# A nanobody interface on ribosomal protein uL10

A surface that mixes acidic, basic and nonpolar side chains poses a chemical problem: a binder must cover the nonpolar parts while accommodating the charges between them. The target here, a sequence from Synergistota large ribosomal subunit protein uL10, presents such a surface, formed mostly by helices and adjoining loops. The binder is a 112-residue nanobody, numbered sequentially along its chain. All structures and binding effects described here are computed, not measured.

Target: MPTKAKEQSVEQLVEMLGRSDGVFICEYRGLTVKKMTDIRSRVRKAGGEMKVAKNTLMRLALQRVGMPTVDPYEQGPNVYVFAYGDVAAVAKALRDYSKEKGNEALIIKGGVMGKDLLNKDQVMAIADLPSKEVLIAQVVGTIAAPLRGLVTVLSGPARGLVTCLSQIKDKKENAA

Starting nanobody: EVQLVESGGGLVQAGGSLRLSCVASGIGASLIVMAWYRQPPGNERDWVATITRRGTGYADSVKGRFTVSRDNAKNTLYLQMNSLEPEDTATYYCWDQRRKIWGQGTLVTVSS

Structure prediction before any mutation:
């Protein structure tokens, strides 16, 4: 039975998960407070939120919402990055930050979209997808109806998209 | 301001069923992250079930017997309780987790 304080923490994580379209898992040790504040700001601007949370409490929260647990990524402390709507924009913010000089301590471990676990390479590939806002603008400029159809395709076949991105990664590796 | 009103509680024999309702009313009422809790007599509130657009989850003590659902058009959260046991006797509360709002509760008494 969780204590009252632990129950409140799990409830907060459940609320964040319930609003999210994707979650990324990152190592953050070695980042200064200034650098951590900077990445939080960039994630917020991309439509996400970062939260340092105990892995055991996040596991409980994932179970409460019926999402997969993230067992492969539970080695060491994590910051969890919640994407609210534009998953690609949040992934891009994390990737771009991690590649800037001096920011190597931010390490993307993986993520969760829908019912699927993602590895680091899959998260990096998601960062290259068009932003939700760009997709909306293209669709609205052509036909007003299809944001919901496009979101359904991305949500429904997230596993298929992840498989496709893995195949592209494998091709790039073989071509080297 | 959003208000939550539970209904559907009552006295039921062990093995029976009840369906609880929780109606959310007020400006901005929506059922994004909702839960059921229960408070057995003389005890603290315990989590029962959660529903979000990502899925549902249940406490181990009620898995397979209880089903949470919602009707967003009516802003109503439901808890279908089957195979009730005397240990399920409690006041059941609807919880809007985003707004941190409790309903007033509805009493369920399960007799042996």
């Amino acid at each position: 039975m969780p204590t009252k304080a632990k129950e409140q923490s799990v409830e907060q994580l459940v609320e964040m998960l319930g609003r999210s379209d994707g979650v990324f898992i990152c190592e953050y040790r070695g980042l200064t407070v200034k650098k951590m504040t900077d990445i939080r700001s960039r994630v917020r601007k991309a439509g996400g939120e970062m939260k340092v949370a105990k892995n055991t409490l996040m596991r409980l929260a994932l179970q409460r919402v019926g999402m997969p647990t993230v067992d492969p990524y539970e080695q060491g402390p994590n910051v969890y990055v919640f994407a609210y709507g534009d998953v690609a924009a949040v992934a891009k913010a994390l990737r771009d930050y991690s590649k800037e000089k001096g920011n190597e301590a931010l390490i993307i471990k993986g993520g969760v979209m829908g019912k699927d676990l993602l590895n680091k390479d899959q998260v990096m590939a998601i960062a290259d997808l068009p932003s939700k806002e760009v997709l909306i603008a293209q669709v609205v400029g052509t036909i007003a109806a299809p944001l919901r159809g496009l979101v359904t395709v991305l949500s429904g076949p997230a596993r298929g998209l992840v498989t496709c991105l893995s195949q592209i990664k494998d091709k790039k590796e073989n071509a080297a | 301001e959003v208000q939550l009103v539970e209904s559907g509680g009552g006295l039921v024999q062990a093995g029976g069923s009840l369906r609880l309702s929780c109606v959310a009313s007020g400006i901005g009422a929506s059922l994004i992250v909702m839960a059921w809790y229960r408070q057995p007599p003389g005890n603290e509130r315990d989590w029962v079930a959660t529903i979000t657009r990502r899925g549902t989850g249940y406490a181990d003590s009620v898995k397979g017997r209880f089903t949470v659902s919602r009707d967003n058009a009516k802003n109503t959260l439901y808890l279908q309780m089957n195979s009730l046991e005397p240990e399920d006797t409690a006041t059941y509360y609807c919880w809007d987790q985003r707004r941190k709002i409790w309903g007033q509760g509805t009493l369920v008494t399960v007799s042996s």

Each trial makes one substitution in the parent sequence, the best nanobody so far, and is compared with it.

## The CDR2 loop

In the first trial, p.Arg53Lys is predicted to improve binding greatly. The binder's Arg53 forms a salt bridge with target Asp21 and hydrogen bonds to the backbone of Arg19 and Ser20. Lysine keeps the bridge and the Arg19 bond, loses the Ser20 bond and packs against Arg19. Its compact charged group may fit better here, although the contacts hardly explain so large a gain. The substitution enters the parent sequence.

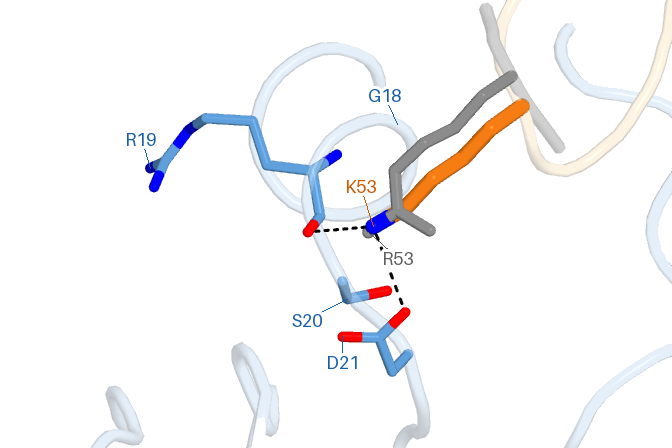
The p.Arg53Lys substitution beside target Gly18 to Asp21, with the old side chain gray, the new one orange and target residues blue. The close-ups each come from a single predicted structure, whose polar contacts are dashed; the text follows the consensus of the predictions, so the two can differ.

With p.Gly57Ser, predicted binding is much weaker. The binder's Gly57 makes a backbone-to-backbone hydrogen bond with target Arg64, whereas the serine variant has no reliably modelled complex. This close approach may need glycine's small size or conformational freedom.

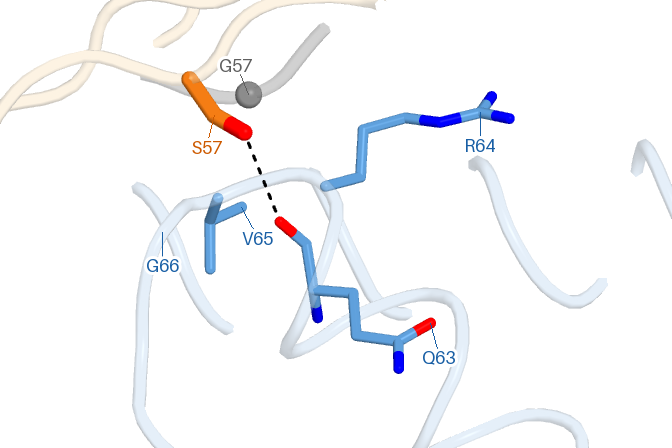
The p.Gly57Ser substitution beside target Gln63 to Gly66.

The p.Lys53Met variant scores far below the parent sequence, and its placement on the target is uncertain. Methionine resembles lysine in shape but can neither pair with target Asp21 nor donate a hydrogen bond to the Arg19 backbone, suggesting that length alone is insufficient.

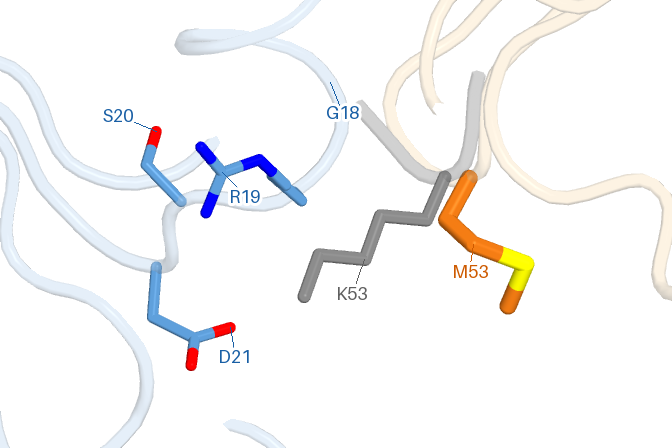
The p.Lys53Met substitution beside target Gly18 to Asp21.

## The helix around target Glu15 and its neighbouring loop

In CDR1, p.Val33Ile is predicted to be highly damaging. Valine rests on target Val14, Glu15 and Gly18; isoleucine retains only the last two. Binder Tyr37 gains a hydrogen bond to target Arg64, but binder Thr56 loses its backbone bond with target Val65. The extra carbon plausibly shifts a close-fitting interface.

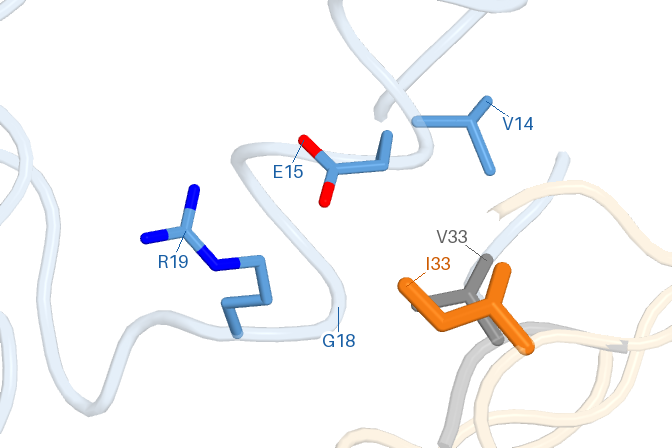
The p.Val33Ile substitution beside target Val14, Glu15, Gly18 and Arg19.

The predicted effect of p.Arg98Phe, in CDR3, is negative. In the parent sequence, this arginine packs against target Glu15 and Arg19 and forms a salt bridge with Glu15. Phenylalanine keeps only the Arg19 packing. Losing the acidic partner apparently outweighs any relief of repulsion between the two arginines.

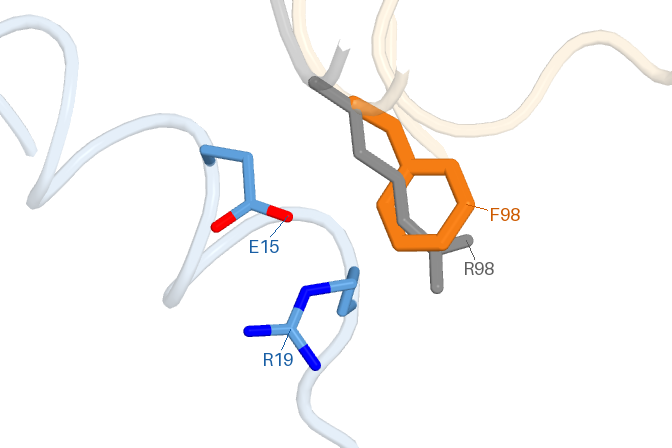
The p.Arg98Phe substitution beside target Glu15 and Arg19.

Back in CDR2, p.Lys53Val is predicted to impair binding severely. No dependable arrangement of the complex emerges. Short and nonpolar, valine cannot reproduce lysine's salt bridge to target Asp21 or its bond to the Arg19 backbone.

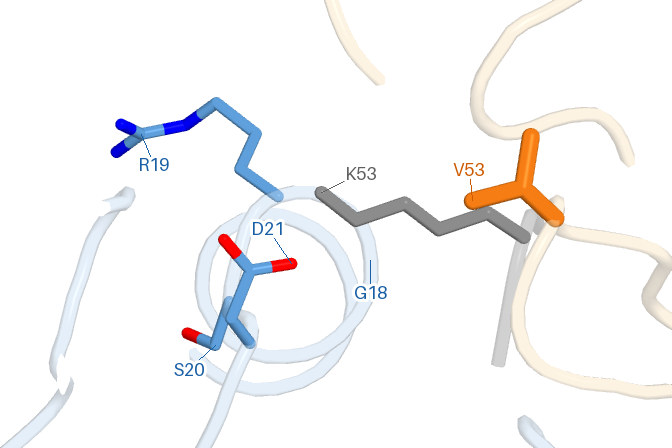
The p.Lys53Val substitution beside target Gly18 to Asp21.

The CDR1 substitution p.Ile32Val is predicted to be tolerated, with essentially no change. Isoleucine only grazes target Gly18 and Arg19, and valine grazes Arg19 alone, so the deleted carbon seems to contribute little. The parent sequence keeps isoleucine.

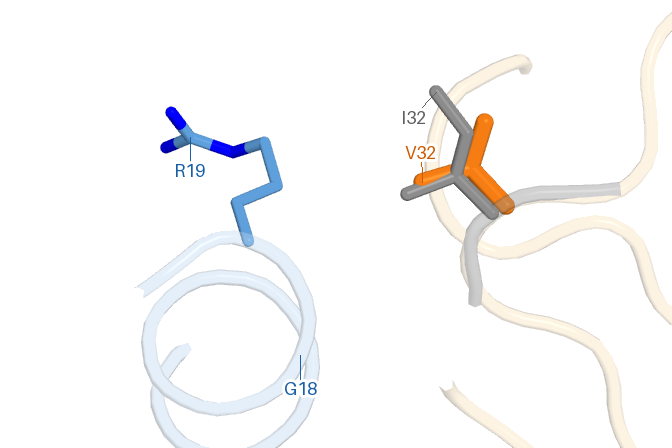
The p.Ile32Val substitution beside target Gly18 and Arg19.

For p.Arg54Pro in CDR2, predicted binding is weaker. The arginine hydrogen-bonds to both the backbone and side chain of target Ser20 and packs against Asp21 and Met67. Proline lies against Gly18 and Met67 but cannot donate hydrogen bonds, a likely cost. Contacts also shift elsewhere: binder Lys53 trades its bond to the target Arg19 backbone for a backbone bond with Gly18, and binder Val33 and Tyr37 lose target Val14 and Glu7, respectively.

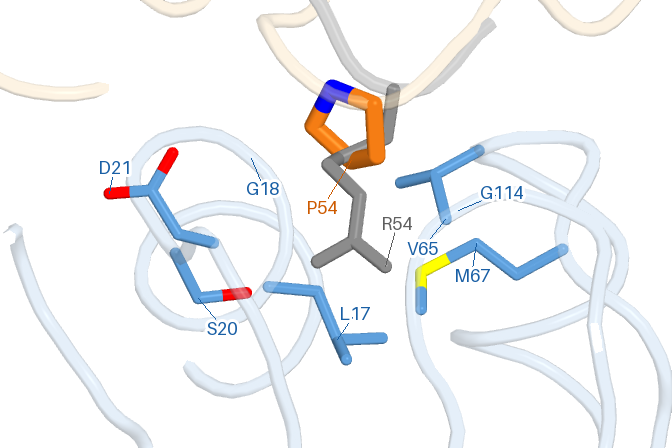
The p.Arg54Pro substitution with target residues including Gly18, Ser20, Asp21 and Met67.

The p.Ile32His substitution is predicted to be strongly damaging. Histidine replaces isoleucine's glancing contacts with none that persist. Binder Val33 loses its packing on target Val14, binder Arg98 its packing on target Glu15, and binder Thr56 its bond with target Val65. Since valine is tolerated, a branched nonpolar residue here may support the binder's own loop structure.

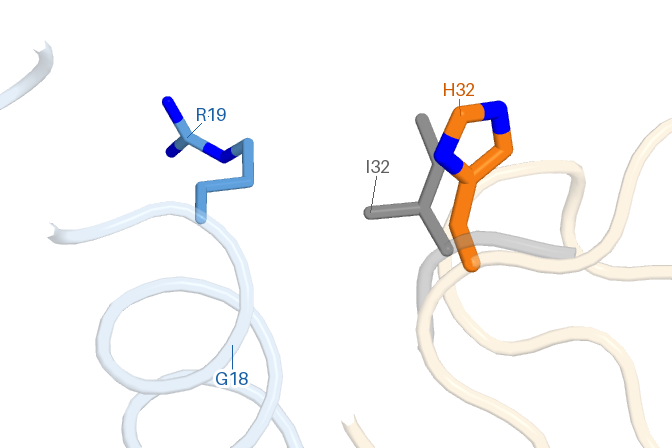
The p.Ile32His substitution beside target Gly18 and Arg19.

## CDR2 between target Ser20 and Val65

The p.Lys53His variant scores below the parent sequence. Histidine still packs against target Arg19, and bonds to the backbone of Gly18 and Ser20 instead of Arg19, but the Asp21 salt bridge disappears. Hydrogen bonding may explain why it suffers less than methionine or valine.

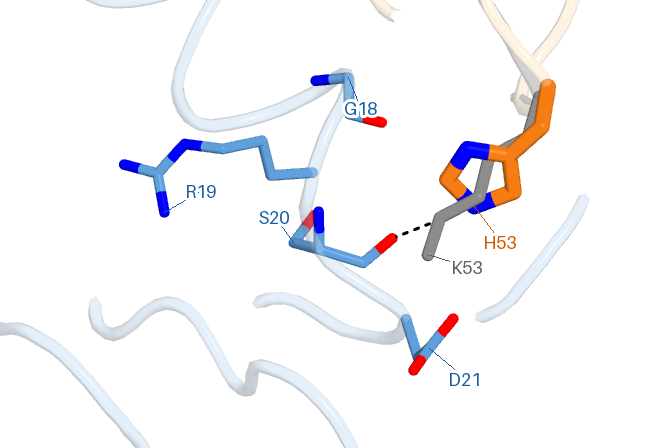
The p.Lys53His substitution beside target Gly18 to Asp21.

The p.Thr56Asn substitution is predicted to impair binding. Both residues make the same backbone bond with target Val65, and binder Thr52 gains packing against that valine. These contacts leave the decline unexplained.

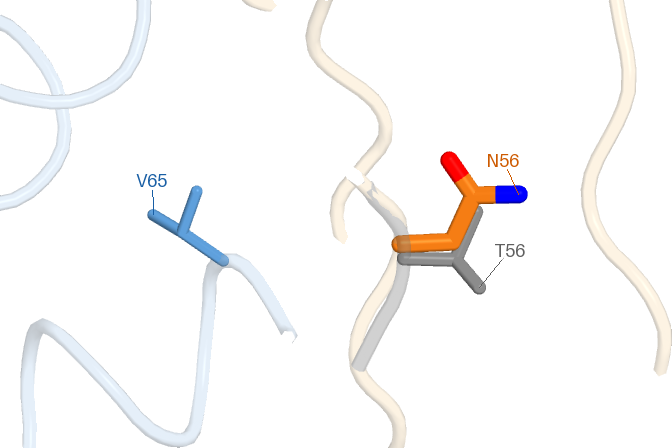
The p.Thr56Asn substitution beside target Val65.

With p.Arg54Ser, the predicted effect is negative. Of arginine's target partners, Ser20, Asp21 and Met67, serine retains only Met67, and binder Val33 loses target Val14. Although polar, serine is probably too short to supply the Ser20 hydrogen bonds.

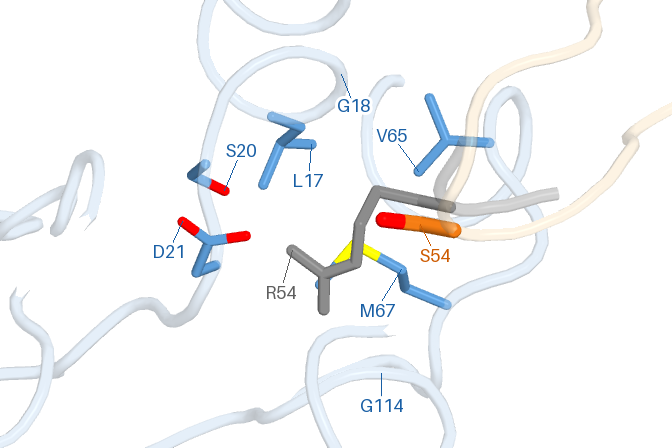
The p.Arg54Ser substitution with target residues including Ser20, Asp21 and Met67.

At the same position, p.Arg54His is predicted to be advantageous. Histidine gives up arginine's contacts with target Asp21 and the Ser20 side chain, but keeps the Ser20 backbone bond and Met67 packing. It adds a bond to the target's Leu17 backbone, while its own backbone bonds to target Lys115. Binder Lys53 shifts from target Arg19 to the Ser20 backbone; at target Val65, binder Thr52 gains packing and binder Thr56 loses its bond. The ring seems to combine packing with a polar reach that proline and serine lack. The parent sequence now also carries His54.

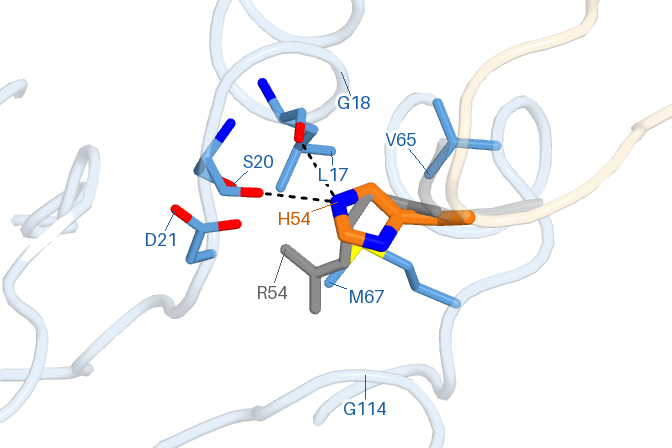
The p.Arg54His substitution with target residues including Leu17, Ser20, Asp21 and Met67.

Predicted binding is weaker with p.Thr52Ile. Both side chains sit against target Gly18 and Val65. Binder Thr56 regains its Val65 bond and binder His54 picks up target Gly114, but three hydrogen bonds vanish: binder Tyr37 to target Glu7, Lys53 to Ser20, and His54 to Leu17. The added bulk may displace these neighbours.

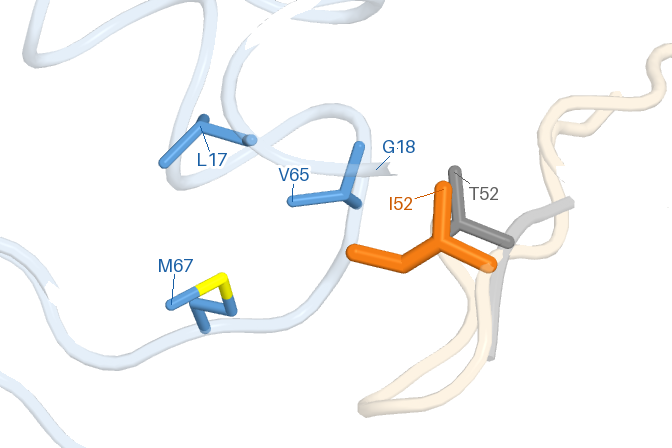
The p.Thr52Ile substitution beside target Leu17, Gly18, Val65 and Met67.

## CDR3 beside target Glu11

The p.Gln97Leu substitution is predicted to improve binding. Glutamine packs against target Glu11 and Glu15 and bonds to the Glu11 backbone. Leucine forfeits that bond but covers Val14 as well as both glutamates, while binder Val33 loses Glu15. Nonpolar contact with the valine and the glutamates' carbon chains appears to be worth more than the bond, and the substitution is kept.

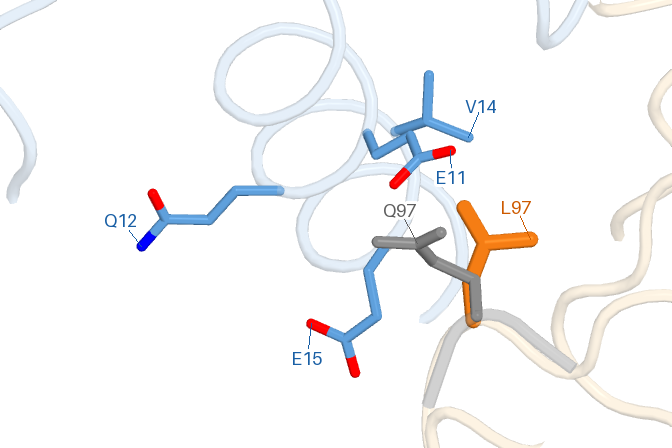
The p.Gln97Leu substitution beside target Glu11, Gln12, Val14 and Glu15.

## What the site asks of a binder

The best design, p.Arg53Lys + p.Arg54His + p.Gln97Leu, scores far above the starting nanobody, and its interface is modelled with confidence.

Final nanobody: EVQLVESGGGLVQAGGSLRLSCVASGIGASLIVMAWYRQPPGNERDWVATITKHGTGYADSVKGRFTVSRDNAKNTLYLQMNSLEPEDTATYYCWDLRRKIWGQGTLVTVSS

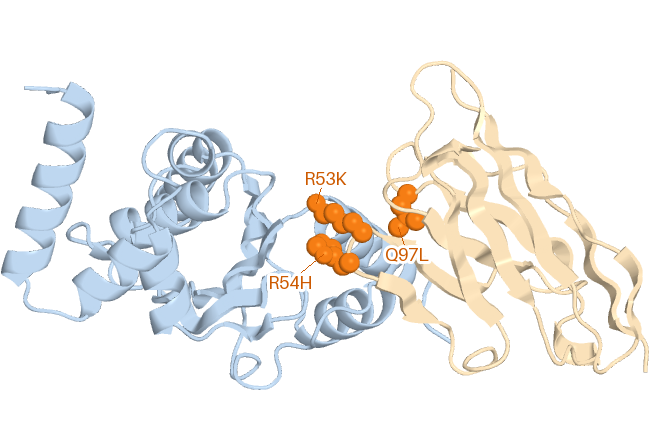
The final complex, with the target pale blue, the binder pale orange and side chains that differ from the start as orange spheres.

In the binder's CDR2, the predictions favor lysine at 53, facing target Asp21, and histidine at 54, which bonds to target backbone while packing against Met67. Charge alone seems insufficient at 53, since arginine fares much worse. Threonines are preferred at 52 and 56, and glycine at 57, which with binder Gly55 pairs with the backbone of target Arg64 and Val65.

Along the target's Glu11 to Arg19 helix, the predictions favor binder Val33 and Leu97 for nonpolar packing, Arg98 opposite Glu15, and isoleucine or valine at 32. The binder's framework also contributes, with Tyr37 bonding to target Glu7 and Glu11 and Trp47 lying against target Arg64, although neither is varied here. The predictions argue against added bulk at binder positions 33, 52 and 57, nonpolar replacements at 53 and 98, proline or serine at 54, and histidine at 32.